# Minibinder variants against an Smr/MutS family protein

The target is an Smr/MutS family protein from a Bacteroidia bacterium.

Target sequence: MGKLKLDLHDIYNNTKAIDKALEEIFEEAVEKKIKEVEIIPGKGSGQLRKKVHRFLQKPHIRPLYHRIVNDAKNHGRLFVYFKFK

Starting binder: SFDRRLDRLIARLAGKIESPELRRLIAENREKIKRAGSAEEAFEPFAGSGAYLGASDDDHVRLAELVHTVAAKILRHARRINPALAPLVRNQ

Computed backbone of the complex, before any changes:
Amino acid sequence: MGKLKLDLHDIYNNTKAIDKALEEIFEEAVEKKIKEVEIIPGKGSGQLRKKVHRFLQKPHIRPLYHRIVNDAKNHGRLFVYFKFK
Amino acid sequence: SFDRRLDRLIARLAGKIESPELRRLIAENREKIKRAGSAEEAFEPFAGSGAYLGASDDDHVRLAELVHTVAAKILRHARRINPALAPLVRNQ
């Protein structure tokens, strides 16, 4: 059972790069039947966290997972738990 | 050929889908799915369609898996031909 981690700290100001990274991590998660993805948008204004949540609501993304867990107290990260068996 | 392998992959994944209407829409859009630059682009013909909206939750998952699986194969193939197309950011 694999886990993936996506740290967005270093690209926080590059909207196109963020979108591509999110798409790519989900493509890998589907291919490898990953159970959990950790996404680290960082602390601060929360704008990147909001962008990640908007991505997670997209119609091609939303069906893939059953739960999101936010860990704002530790590193401003969130966890996505996939439906894969 | 890679194109034929994508055809077989799409047919296999579409075969898991229960809705005949959704399977037909996939067949109608096979070429767009094969040419899509992302899973989001491949998904566009289905978003808001009657075939998709009328399909079960399980078929929604199956379609999402189909478009992401095909997009991943296309990306891997493109990177094999041109290694300069490395991923932007990824941690394991």

All structures and binding outcomes here are computed predictions, not measurements.

## 1. p.Glu44Asp

With p.Glu44Asp, the modelled interface deteriorates. Glu44, in binder helix 3, has no stable target contact, whereas the shorter aspartate forms a salt bridge with target Arg54. The bridge belongs to a different pose, however, which apparently suits the binder less well overall.

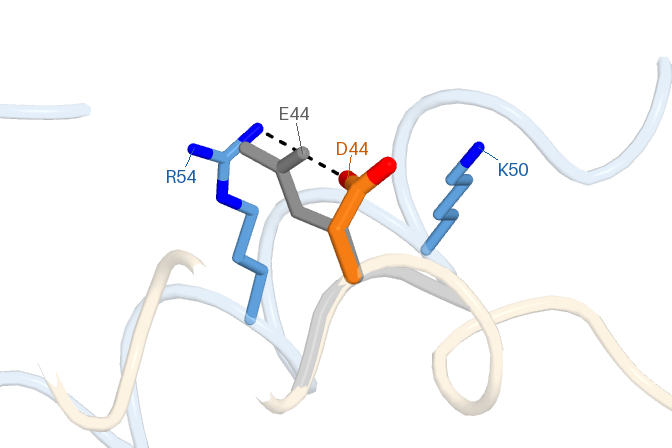
p.Glu44Asp near target Lys50 and Arg54, with the old binder superposed on the new pose (old side chain gray, new orange, target residues blue). Dashes in these pictures mark polar contacts in a single prediction; a bond that most other predictions lack is treated as absent in the text.

## 2. p.Ala64Thr/p.Pro87Asn

Predicted affinity decreases sharply for p.Ala64Thr/p.Pro87Asn, and no reliable pose emerges. In the parent, helix 5 residue Ala64 rests against target Pro63 and Leu64, while loop residue Pro87 only grazes target Glu24. A branched, polar threonine may fit that nonpolar patch poorly, although neither mutation is isolated.

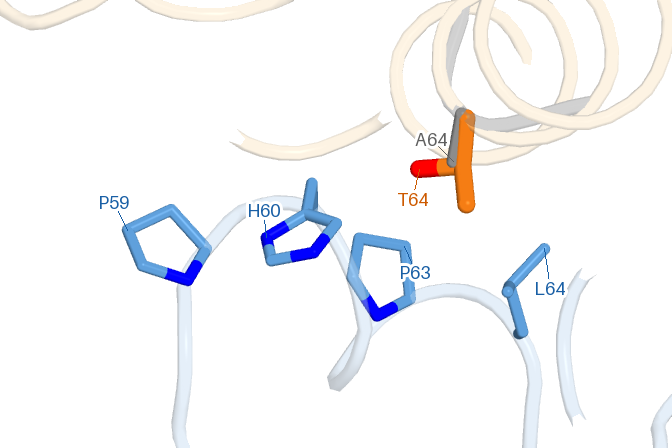
p.Ala64Thr superposed on the parent's pose, with target Pro59, His60, Pro63 and Leu64.

## 3. p.Ala39Leu

The p.Ala39Leu variant is far less likely to bind, by the model. In helix 3, alanine skims target Glu23, Glu27 and His60; leucine packs against the last two. The pose moves, and although binder Val61 gains target Phe84, binder His68 leaves target Leu64 and binder Arg79 loses its salt bridge to target Glu24. The added bulk may push the binder out of place.

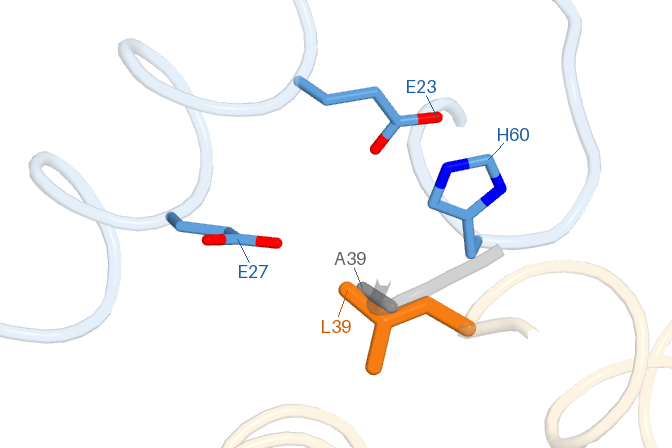
p.Ala39Leu with target Glu23, Glu27 and His60.

## 4. p.Glu65Asp

The modelled interface deteriorates severely with p.Glu65Asp, leaving no dependable pose. From helix 5, Glu65 lies against target Val30 and Phe84 and pairs with target Lys33. Aspartate keeps the charge but is one methylene shorter, so reach and packing probably matter here.

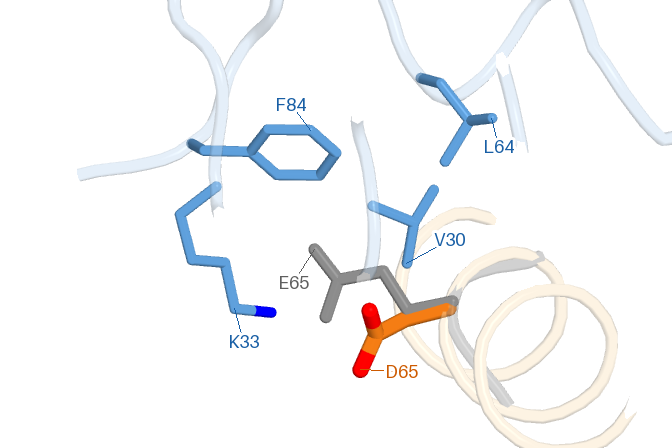
p.Glu65Asp superposed on the parent's pose, with target Val30, Lys33, Leu64 and Phe84.

## 5. p.Phe43Gln

By the score, p.Phe43Gln is greatly inferior, and the model cannot place the binder with confidence. The helix 3 phenylalanine covers target loop residues Pro59 and His60. A flexible, polar glutamine presumably offers their rings a poorer surface than an aromatic face does.

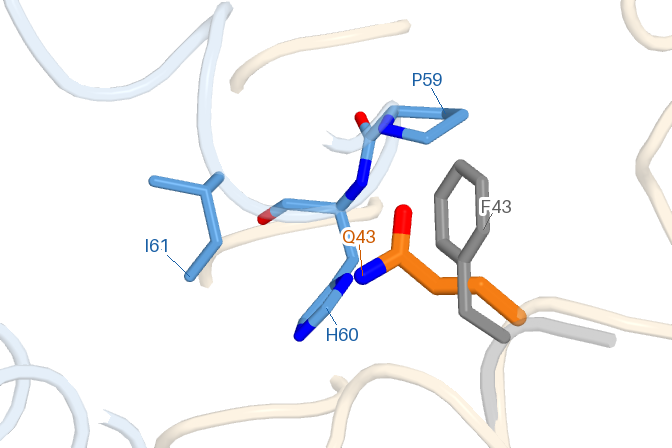
p.Phe43Gln superposed on the parent's pose, with target Pro59, His60 and Ile61.

## 6. p.Glu40Gln/p.Leu75Tyr

For p.Glu40Gln/p.Leu75Tyr, predicted affinity decreases steeply. Neutralizing Glu40 in helix 3 preserves contact with target His60 and removes a nearby like charge to target Glu23, but forfeits the salt bridge to target Lys58. In the binder loop, Tyr75 only brushes target Glu24, against which leucine packs. The pose shifts and binder Arg79 also releases Glu24. Either mutation could be responsible.

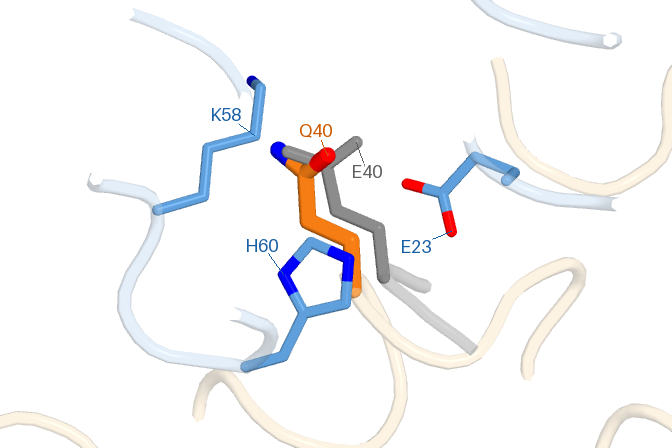
p.Glu40Gln with target Glu23, Lys58 and His60.

## 7. p.Ser38Asn/p.Ala64Phe

The p.Ser38Asn/p.Ala64Phe variant is much less likely to bind, by the model, and has no credible pose. Loop residue Ser38 makes only marginal contact with target Glu27, whereas binder Ala64 sits against target Pro63 and Leu64. Together with variant 2, this suggests little room at position 64, though both variants carry a second mutation.

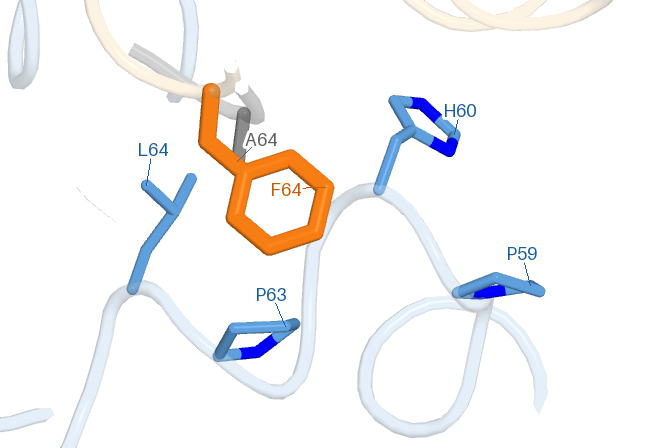
p.Ala64Phe with target Pro59, His60, Pro63 and Leu64.

## 8. p.Leu75Pro

With p.Leu75Pro, the modelled interface improves greatly, and this variant becomes the parent. Leucine packs against target Glu24, but proline has no persistent target contact, and the shifted pose also loses the bridge from binder Arg79 to Glu24. These losses do not explain the gain. Proline restricts the backbone and may shape this loop so that the rest of the binder seats better.

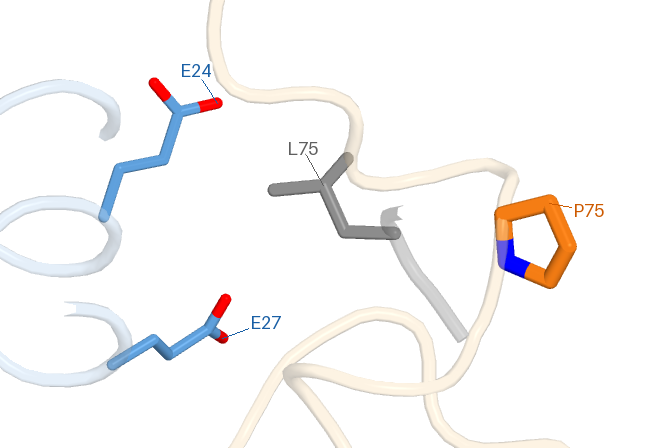
p.Leu75Pro with target Glu24 and Glu27.

## 9. p.Glu40Phe/p.Ala78Arg

The combination p.Glu40Phe/p.Ala78Arg is far inferior by the score. Phe40 retains target His60 but gives up both packing and the salt bridge with target Lys58. Neither residue at loop position 78 engages the target steadily. The pose moves, separating binder Ala64 from target Pro63. As in variant 6, losing the Lys58 bridge is a plausible but unisolated cause.

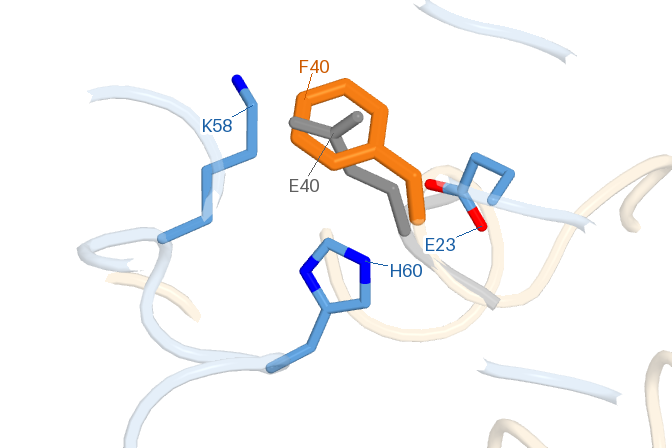
p.Glu40Phe with target Glu23, Lys58 and His60.

## 10. p.His68Tyr/p.Ala71Lys

Predicted affinity is essentially unchanged by p.His68Tyr/p.Ala71Lys, so the parent is retained. In helix 5, His68 contacts target Glu27, Val30, His60 and Leu64. Tyrosine keeps these, adds Phe26 and Ile61, and hydrogen-bonds to target His60. Lys71, like alanine, only grazes Glu27, which binder Ala72 now packs against. The richer contacts bring no net benefit.

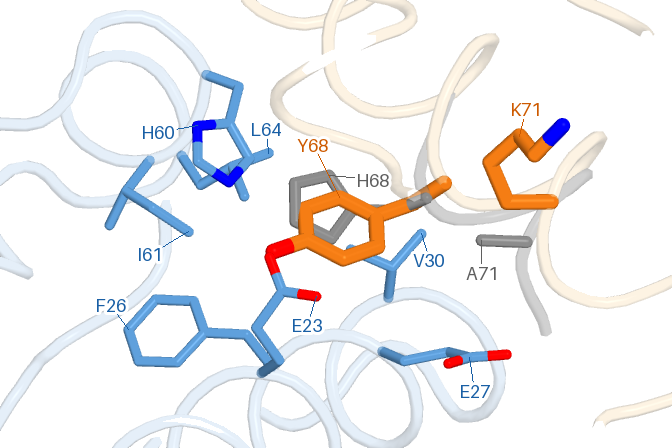
p.His68Tyr/p.Ala71Lys with target Glu23, Phe26, Glu27, Val30, His60, Ile61 and Leu64.

## 11. p.Val61Arg

The modelled interface deteriorates drastically with p.Val61Arg, and the pose becomes unreliable. Val61, in helix 5, packs against target Pro63 and Lys83. In this parent, a long, positive side chain may be difficult to accommodate beside that lysine.

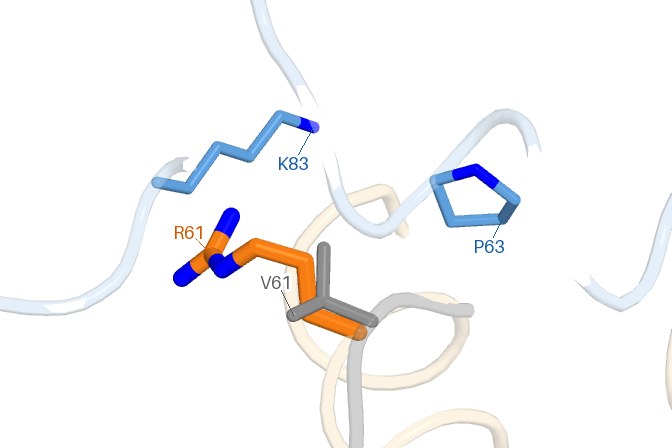
p.Val61Arg superposed on the parent's pose, with target Pro63 and Lys83.

## 12. p.Ala39Tyr/p.Phe43Ser

By the model, p.Ala39Tyr/p.Phe43Ser is far less likely to bind, with no well-defined pose. Tyrosine adds bulk where Ala39 just reaches target Glu27 and His60, and serine removes the ring covering target Pro59 and His60. Variants 3 and 5 suggest that either change could be costly.

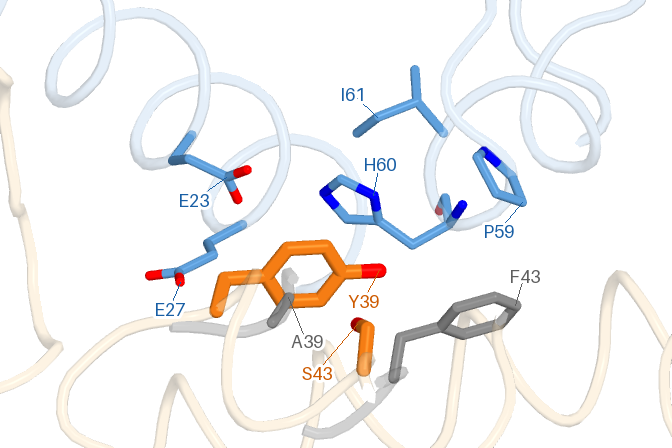
p.Ala39Tyr/p.Phe43Ser superposed on the parent's pose, with target Glu23, Glu27, Pro59, His60 and Ile61.

## 13. p.Val61Arg/p.His68Leu

Predicted affinity increases with p.Val61Arg/p.His68Leu, and both mutations are carried forward. Arg61 packs against target Pro63 and Lys83, as valine does. Leu68 keeps target Glu27, Val30 and Leu64 but leaves target His60, which binder Ala64 picks up in the shifted pose.

Because Arg61 alone fares badly in variant 11, its effect depends on position 68. Leucine may suit the nonpolar Val30 and Leu64 and let the helix settle where arginine fits. Leu68 is not tested alone, so whether arginine adds anything is unknown.

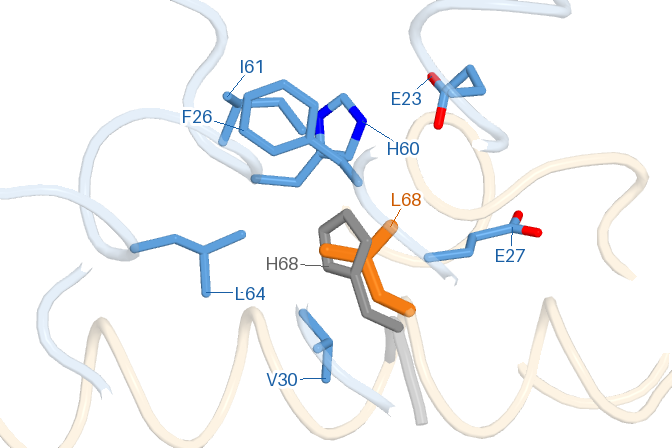
p.His68Leu with target Glu23, Phe26, Glu27, Val30, His60, Ile61 and Leu64.

## 14. p.Ala72Ile/p.Arg79Ala

The p.Ala72Ile/p.Arg79Ala variant is inferior by the score. In helix 5, isoleucine adds target Glu24 to alanine's contact with Glu27, while Ala79 removes the salt bridge that this parent's arginine makes with Glu27. As the pose shifts, the backbone at binder positions 39 and 40 hydrogen-bonds to target Glu23, but binder Ala64 loses target Pro63. The lost bridge and packing may outweigh the additions.

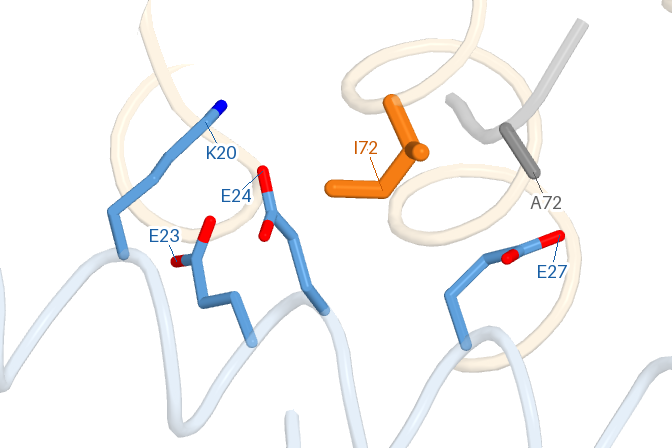
p.Ala72Ile with target Lys20, Glu23, Glu24 and Glu27.

## 15. p.Phe43Gln/p.Leu88Phe

With p.Phe43Gln/p.Leu88Phe, the modelled interface deteriorates. Gln43 still contacts target Pro59 and His60, and Phe88, in the binder's strand, reaches target Leu4 where leucine has no lasting contact. The decline is milder than in variant 5, but both the parent and the accompanying mutation differ, so Phe88 cannot be credited with the difference.

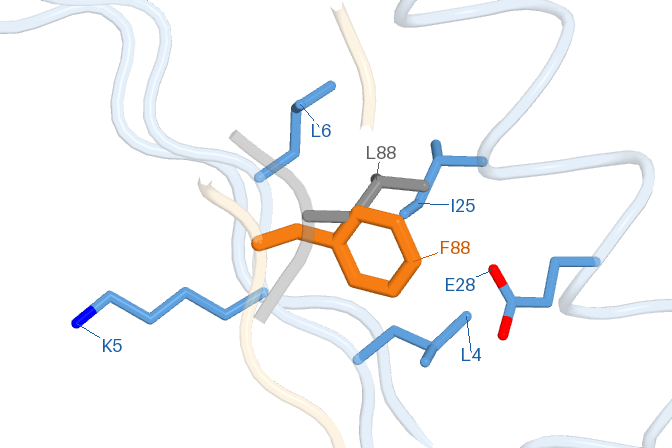
p.Leu88Phe with target Leu4, Lys5, Leu6, Ile25 and Glu28.

## 16. p.Phe43Leu

Predicted affinity decreases strongly with p.Phe43Leu. Leucine still touches target Pro59 and His60, yet the pose moves and binder Ala64 loses target Pro63. Hydrophobicity alone seems insufficient, and the size and flatness of the phenyl ring probably matter.

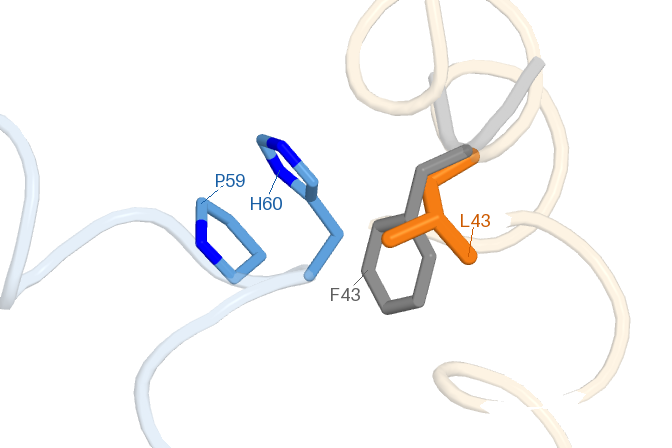
p.Phe43Leu with target Pro59 and His60.

## Final design and target preferences

Variant 13 is the best overall, carrying p.Val61Arg/p.His68Leu/p.Leu75Pro. Its interface is confidently modelled, and its predicted affinity is far above that of the starting binder.

Final binder: SFDRRLDRLIARLAGKIESPELRRLIAENREKIKRAGSAEEAFEPFAGSGAYLGASDDDHRRLAELVLTVAAKIPRHARRINPALAPLVRNQ

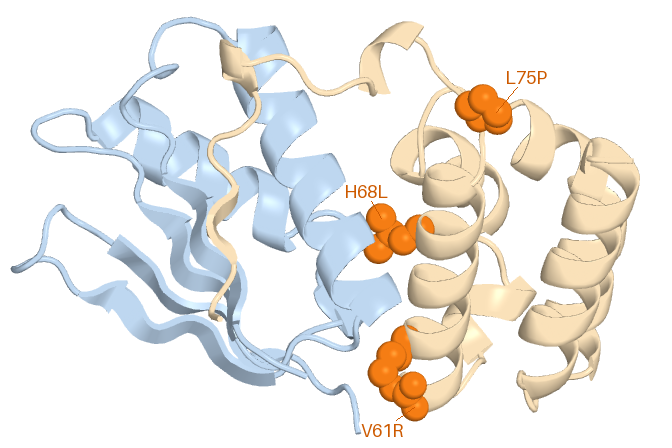
The final complex, with the target pale blue, the binder pale orange and side chains that differ from the start as orange spheres.

The predictions favor a binder that holds the target's Lys58–Leu64 segment and the helix face bearing Glu27 and Val30. In binder helix 3, they favor phenylalanine at 43 over target Pro59 and His60, a small residue at 39, and probably glutamate at 40 to pair with target Lys58.

In helix 5, position 64 appears to need a small side chain against target Pro63 and Leu64, and position 65 the full length of glutamate against target Val30 and Phe84. Leu68 with Arg61 is the preferred pairing. In the following loop, proline at 75 gives the largest predicted gain without steadily touching the target, and Arg79 may be worth keeping for target Glu27.

The predictions disfavor replacing Phe43, shortening Glu65, enlarging positions 39 or 64, and introducing Arg61 while His68 remains. New contacts alone are a poor guide, since several variants gain them while displacing the binder from contacts it already has.